The starting design was a 117-residue nanobody that lay across a helical surface and an adjoining loop of its target, an arylesterase from a Gammaproteobacteria bacterium.

Target sequence: MLKKLFIFTLLSTLISCGDTAKLQALDSNATILAFGDSLTYGTGSSRNNAYPAVLQRLTGHNIINAGIPGEISSKGLSRLPGLIHQYQPDLIIICHGANDILRKLDLNQTKHNLQQMIDNARDNNSQVILVGVPEFGLFLDTSPIYEMLAAENNIPIETDALSDILSKNSLKSDHIHPNSKGYQILAEKIELLLQQSGAIAAD

Starting nanobody: QVQLQESGGGLVQPGGSLRLSCAASGSIFSLSYVGWYRQAPGKQREPVAISFPSGLILYAEPVKGRFTISRDNAQNKVYLQMNSLKPEDTAVYYCWLRDRAGGASSWGQGTQVTVSS

Computed backbone of the complex, before any changes:
């Protein structure tokens, strides 16, 4: 009896240690800003099949697609405050830094720019989640900067969806962009993350 | 199968120094991300310092300027020099390796670092 209680306690502790940082629940009329580059814009597909549009259909929340193809994180950092003032989002999805990685820019600077985006969002009462971006080589491992940022800021992260999608020819339109099916999967993974974080209701 | 063995933890006063060492076997170490994570009681495990195969190094913000990671690809070892230690550095420190071929992360058993007066 006592041994069974210790086993349940240990198992409960492992479950309660939580794999996902927690967010406050969004109101039904909340606005979500999808912020990023071509992976947010929907390059390789259409705007109606980009992950923000798919996610809007899945969740019913207002989701603004603020993707700019080709944008590097320093330019994104400069652009974000204007978008925050314009849309006053309750949550920002940051999927950025891919062009820094492709151009082999200094990832210490990329990490700094992403940190400043998180700070800007939180200073203006927006919650934040991250989407991990791969290292775009022979092997599509997610760059470690995203896990570092998520841990340092205690925010939810979708770590591997993009690397998994871009490793499968059936899910991509070119070597760095999903096709419509890939964007559907990305949106579904983000929806799950929002559910697991408590931002939206689980099915 | 990768195996990681840490050493060098211990008890130290604030402002003190420790050097952690980790020996790796069973991997292509020179092609791997290697580094250090830590877990304080009641907190989630967090990255501390990561050495890329390319030679790029990233530090978590709380440790920048105080900690230095280095790697020795010839001996399959990674080190963490920890200077100016603070009570908030108290944690179990884990050696970490991730194979760039898409493999899962591998973890050491952890070594306790305690910073207390």
């Amino acid at each position: 009896m006592l041994k069974k209680l210790f086993i349940f306690t240990l198992l409960s502790t492992l479950i309660s240690c939580g794999d996902t940082a927690k967010l406050q629940a969004l109101d039904s009329n909340a606005t979500i800003l999808a912020f990023g580059d071509s992976l947010t814009y929907g390059t390789g597909s259409s705007r109606n099949n980009a992950y923000p549009a798919v996610l809007q259909r899945l969740t019913g929340h207002n989701i603004i697609n603020a993707g700019i193809p080709g944008e590097i994180s320093s330019k994104g950092l400069s652009r974000l405050p204007g978008l925050i003032h314009q849309y006053q989002p309750d949550l920002i999805i940051i999927c950025h830094g891919a062009n820094d990685i492709l151009r082999k820019l200094d990832l210490n600077q990329t990490k700094h720019n992403l940190q400043q985006m998180i700070d800007n969002a939180r200073d203006n009462n927006s919650q934040v989640i991250l989407v991990g971006v791969p290292e775009f080589g022979l092997f599509l491992d997610t760059s470690p900067i995203y896990e570092m940022l998520a841990a340092e800021n205690n925010i939810p992260i979708e770590t591997d969806a993009l690397s998994d999608i871009l490793s499968k020819n059936s899910l991509k339109s070119d070597h760095i962009h999903p096709n419509s099916k890939g964007y559907q999967i990305l949106a579904e993974k983000i929806e799950l993350l929002l559910q697991q974080s408590g931002a939206i209701a689980a099915d | 199968q990768v195996q990681l063995q840490e050493s060098g933890g211990g008890l130290v006063q604030p402002g003190g120094s420790l050097r952690l060492s980790c020996a790796a076997s069973g991997s292509i170490f020179s092609l791997s991300y290697v580094g250090w994570y830590r877990q304080a009681p009641g907190k989630q495990r967090e990255p501390v310092a990561i050495s890329f195969p390319s030679g790029l190094i990233l530090y978590a913000e709380p440790v920048k300027g105080r900690f230095t990671i280095s790697r020795d690809n010839a001996q399959n070892k990674v080190y963490l020099q920890m200077n100016s230690l603070k009570p908030e550095d108290t944690a179990v420190y884990y050696c970490w390796l991730r194979d760039r071929a898409g493999g899962a992360s591998s973890w050491g058993q952890g070594t306790q670092v305690t910073v207390s007066s």

All structures and binding outcomes here were predictions, with no experiment behind them. Residues are numbered sequentially along each chain, without an antibody numbering scheme.

CDR2 covered a largely hydrophobic patch, with Ile50, Phe52, Leu56 and Leu58 spread over the target's Leu107, Asn108, Pro144, Ile145 and Met148. Tyr33 of CDR1 also rested on target Pro144. From the framework, Pro47 lay against the target's Met148 and Ala151, and the Glu61 backbone hydrogen-bonded to its Glu152. In CDR3, Arg98 formed a salt bridge with target Glu147, while Arg100 and Ala101 leaned on target Phe139.

The first step, R100K in CDR3, reduced predicted binding. Arg100 had rested against target Phe139, and with lysine the model could no longer place the nanobody reliably. Since the charge was conserved, the flat guanidinium group, well suited to lying against an aromatic ring, was probably what mattered. Arginine stayed.

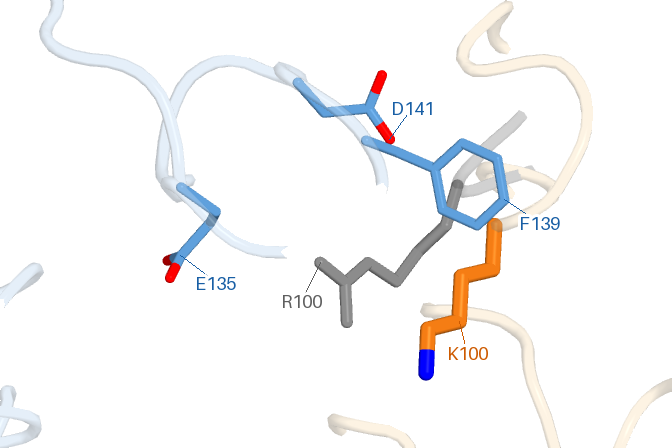
R100K beside target Glu135, Phe139 and Asp141, with the old side chain in gray, the new one in orange and target residues in blue. The close-ups each come from a single predicted structure, whose polar contacts are dashed; only those that persist from model to model count as bonds in the text.

Y59R in CDR2 and D99M in CDR3 together left predicted binding essentially unchanged. Both positions were peripheral: Tyr59 grazed the target's Lys111, Met148 and Glu152, arginine still brushed Lys111 and Met148, and either residue at 99 only skimmed target Asp141. Contacts appeared elsewhere, including a hydrogen bond from Tyr33 to target Glu135, but brought no net benefit, and the pair was dropped.

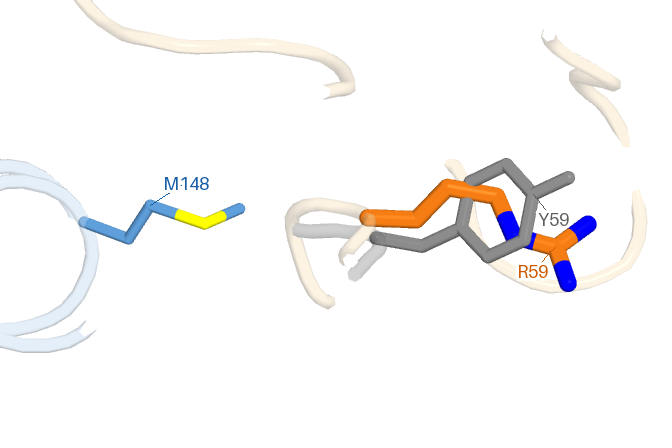
Y59R next to target Met148.

With L58T in CDR2, predicted affinity was lower. Leu58 had fitted against the target's Asn108, Ile145 and Met148, whereas the threonine variant had no dependable binding mode. A shorter, more polar side chain presumably covered this greasy surface less well, and leucine was retained.

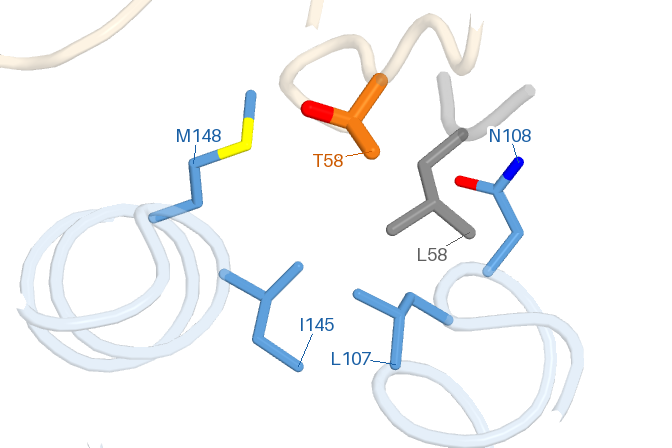
L58T among target Leu107, Asn108, Ile145 and Met148.

The next step combined F52W and L58Y and gave a poorer predicted binder. Phe52 had sat on the target's Leu107 and Pro144, close to the patch under Leu58, and with both side chains enlarged the docking became uncertain. Crowding was plausible, although this step could not assign it to either substitution. Neither was kept.

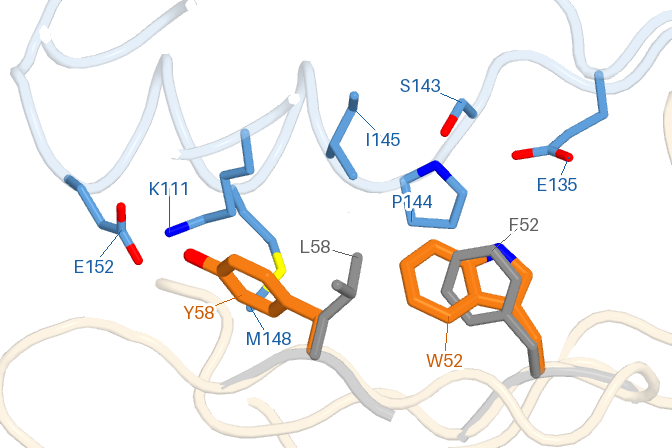
F52W and L58Y laid onto the earlier design's pose, with target residues including Pro144, Ile145 and Met148.

L31I, in CDR1, ranked higher. Neither leucine nor isoleucine made a lasting contact with the target, so the contacts did not explain the gain, though a β-branched residue might have altered the loop's conformation. This variant became the parent sequence for the following step.

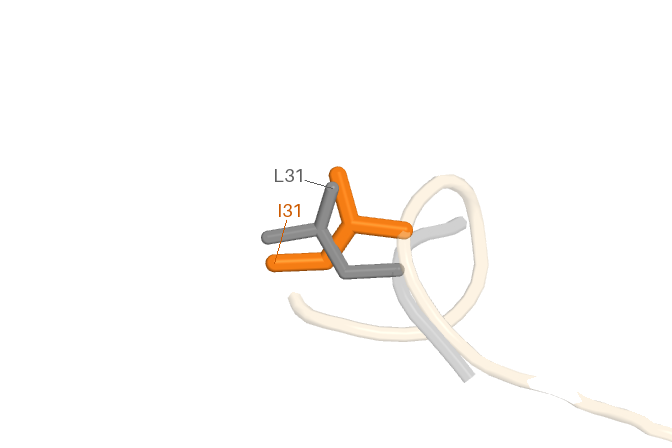
L31I, with no target residue near enough to be drawn.

A101Y made the nanobody far less likely to bind, by the model. The methyl group of Ala101 in CDR3 had touched target Phe139, and tyrosine left no convincing complex. Pairing aromatic rings can be favorable, but there was probably too little room here. The parent sequence kept its alanine.

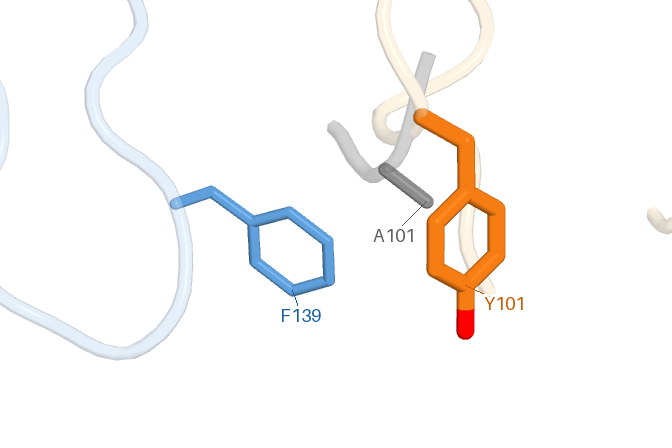
A101Y beside target Phe139.

After I50Y in CDR2, predicted affinity was much lower. Ile50 had spanned the target's Pro144 and Met148 in the middle of the hydrophobic patch, and the variant could not be placed with confidence. A long, rigid phenol likely fitted badly where a compact aliphatic group had sat, so isoleucine remained.

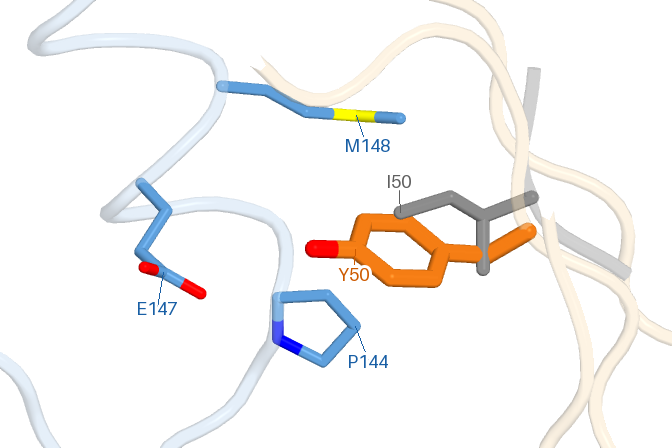
I50Y with target Pro144, Glu147 and Met148.

Y33K in CDR1 ranked about level with the parent sequence. There, tyrosine had lain against the target's Asp141 and Pro144; lysine instead formed salt bridges with its Glu135 and Asp141 and touched Phe139. The nanobody shifted, gaining some packing through Pro47, Leu58 and Pro62, while Arg98 lost its bonds to target Thr142 and Glu147, and Ala101 left Phe139. Gains and losses apparently cancelled, and the substitution was not carried forward.

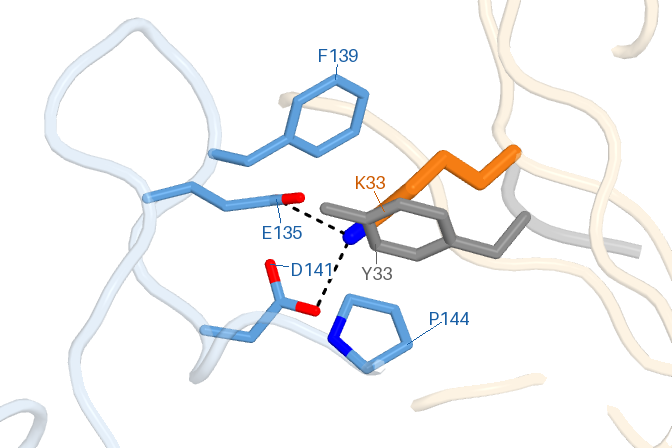
Y33K with target Glu135, Phe139, Asp141 and Pro144.

Predicted binding improved with G102T in CDR3. Neither residue engaged the target consistently, so any explanation had to be indirect: replacing a flexible glycine may have steadied the loop. Thr102 joined Ile31 in the parent sequence.

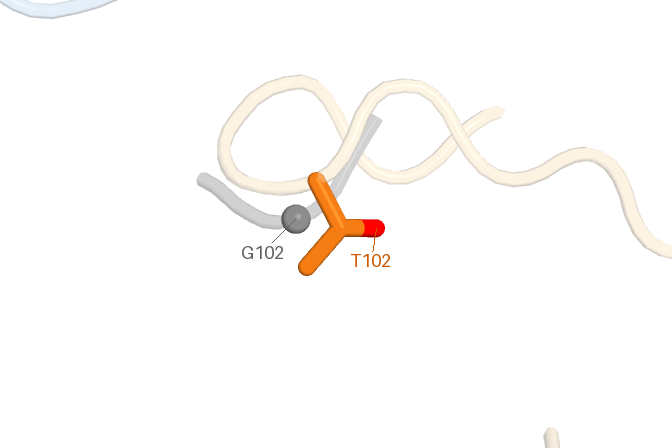
G102T, with no target residue within drawing distance.

Y33G produced a far poorer predicted binder and was discarded. In the current parent sequence, Tyr33 hydrogen-bonded to target Asp141 and lay against both that residue and Pro144; with glycine, no reliable arrangement emerged. Given that lysine had been tolerated, the position seemed to need a side chain long enough to reach the target's acidic loop, though not necessarily a ring.

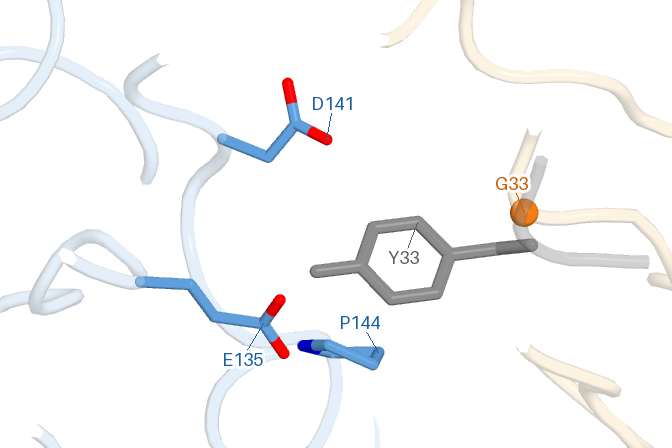
Y33G near target Glu135, Asp141 and Pro144.

L58F and R98Y, made together, sharply reduced predicted binding. They replaced both the leucine on the target's Ile145 and Met148 and the arginine paired with its Glu147, and the model found no trustworthy fit. Extra bulk, lost charge or both could have been responsible. The parent sequence stood.

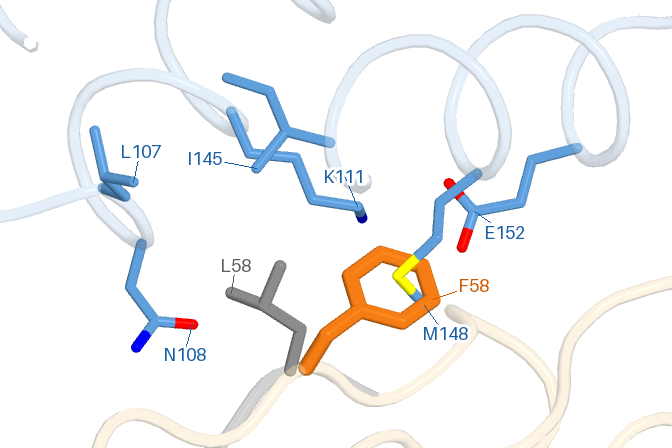
L58F laid onto the earlier design's pose, with target residues including Asn108, Ile145 and Met148.

On its own, L58Y ranked far lower and was set aside. Leucine's packing against the target's Asn108, Ile145 and Met148 gave way to an ill-defined complex, showing that tyrosine was harmful even without F52W. As the smaller threonine had also done poorly, the site appeared to prefer a nonpolar side chain of about leucine's size and shape.

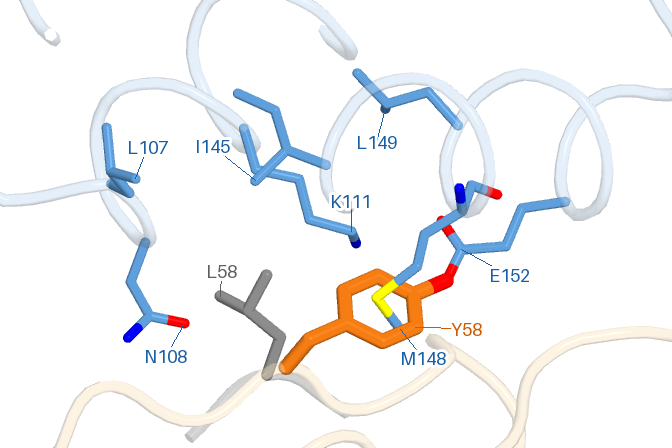
L58Y laid onto the earlier design's pose, among target residues including Asn108, Lys111, Ile145 and Met148.

The pairing of I57T in CDR2 with G103R in CDR3 gave higher predicted affinity. Position 57 hydrogen-bonded to target Asn108 through its backbone, and threonine preserved that bond. Gly103 had made no persistent contact, but arginine reached along the target's Asp141 and Ser163, hydrogen-bonded to the Ser163 backbone and formed a salt bridge with Asp164.

Meanwhile, Arg98 switched from target Glu147 to Asp141, and the nanobody's Tyr33 and Arg100 lost their polar bonds to that aspartate. A long cation meeting an acidic surface was the likelier source of the gain, but neither substitution was tested alone. Both entered the parent sequence.

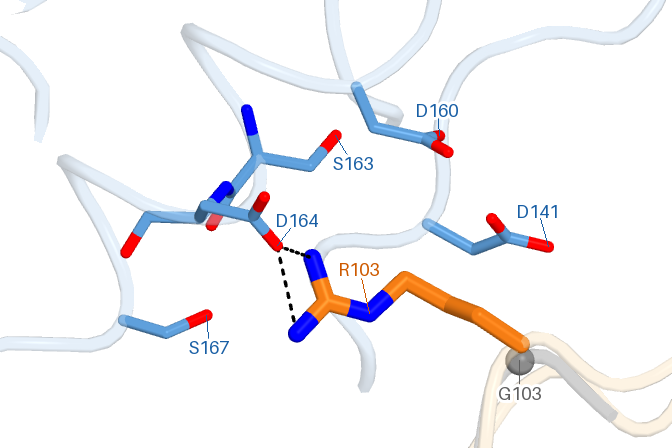
G103R with target Asp141, Asp160, Ser163, Asp164 and Ser167.

D99N in CDR3 made no appreciable difference to predicted binding. Aspartate and asparagine each had only glancing contact with target Asp141. Removing a negative charge near an acidic loop can help, but this side chain was probably too marginal to matter, and aspartate stayed.

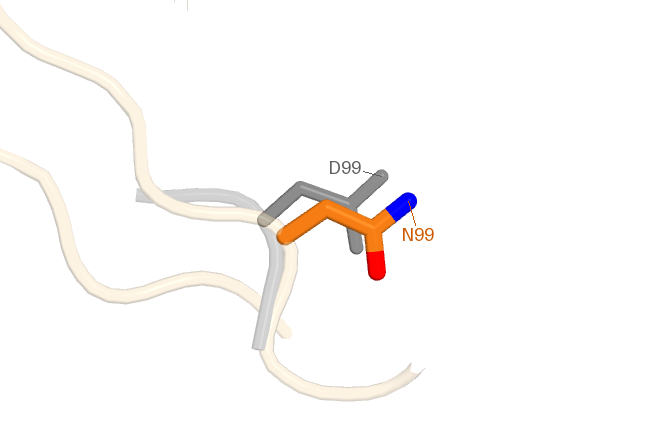
D99N, with no target residue close enough to show.

With S54D in CDR2 and A104R in CDR3, the nanobody was more likely to bind, by the model. Neither position held a stable target contact before or after. Elsewhere, target Glu135 gained a hydrogen bond from Tyr33 and a salt bridge from Arg100, and framework Gln44 hydrogen-bonded to the backbone of target Asp19. The benefit may thus have come from small indirect adjustments, and it could not be credited to either substitution. Both were kept.

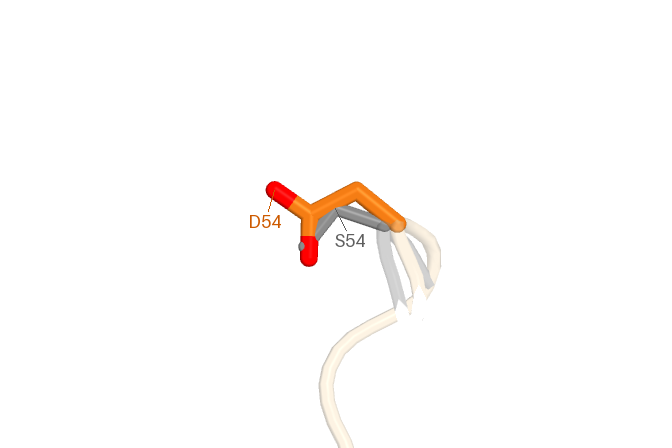
S54D, with the old binder laid onto the new pose and no target residue near enough to be drawn.

That variant was the best of the run. Carrying L31I, S54D, I57T, G102T, G103R and A104R, it had a confidently modelled interface and was a far better predicted binder than the starting design.

Final nanobody: QVQLQESGGGLVQPGGSLRLSCAASGSIFSISYVGWYRQAPGKQREPVAISFPDGLTLYAEPVKGRFTISRDNAQNKVYLQMNSLKPEDTAVYYCWLRDRATRRSSWGQGTQVTVSS

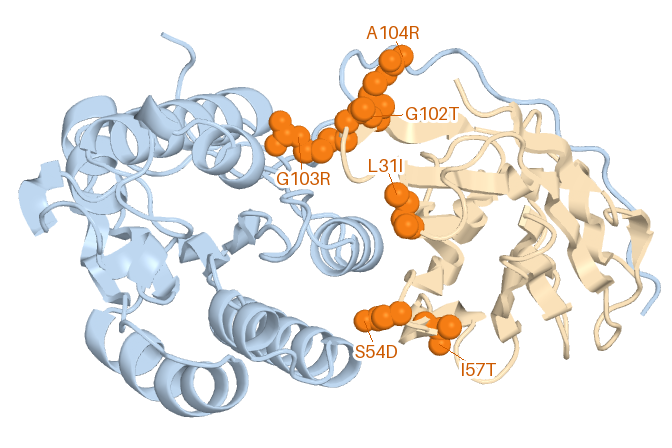
The whole final complex, with the target in pale blue, the nanobody in pale orange and side chains that differ from the start as orange spheres.

Overall, the predictions favored a snug hydrophobic fit over the target's Leu107, Pro144, Ile145 and Met148. On the nanobody, this meant medium-sized aliphatic residues at Ile50 and Leu58, flanked by Pro47, Phe52 and Leu56, with backbone hydrogen bonds from positions 57 and 61. Beside that patch, the target's acidic Glu135, Asp141 and Asp164 were matched by long hydrogen-bond donors and cations: tyrosine or lysine at 33, and arginines at 98, 100 and 103. Target Phe139 was best served by Arg100 and a small Ala101, and away from the contact surface the nanobody's Ile31 and Thr102 also helped.

The predictions argued against tyrosine at nanobody positions 50, 58 or 101, a small polar residue at 58, lysine at 100 and removal of the side chain at 33. They favored keeping the closely fitted center and making changes in the loops around it.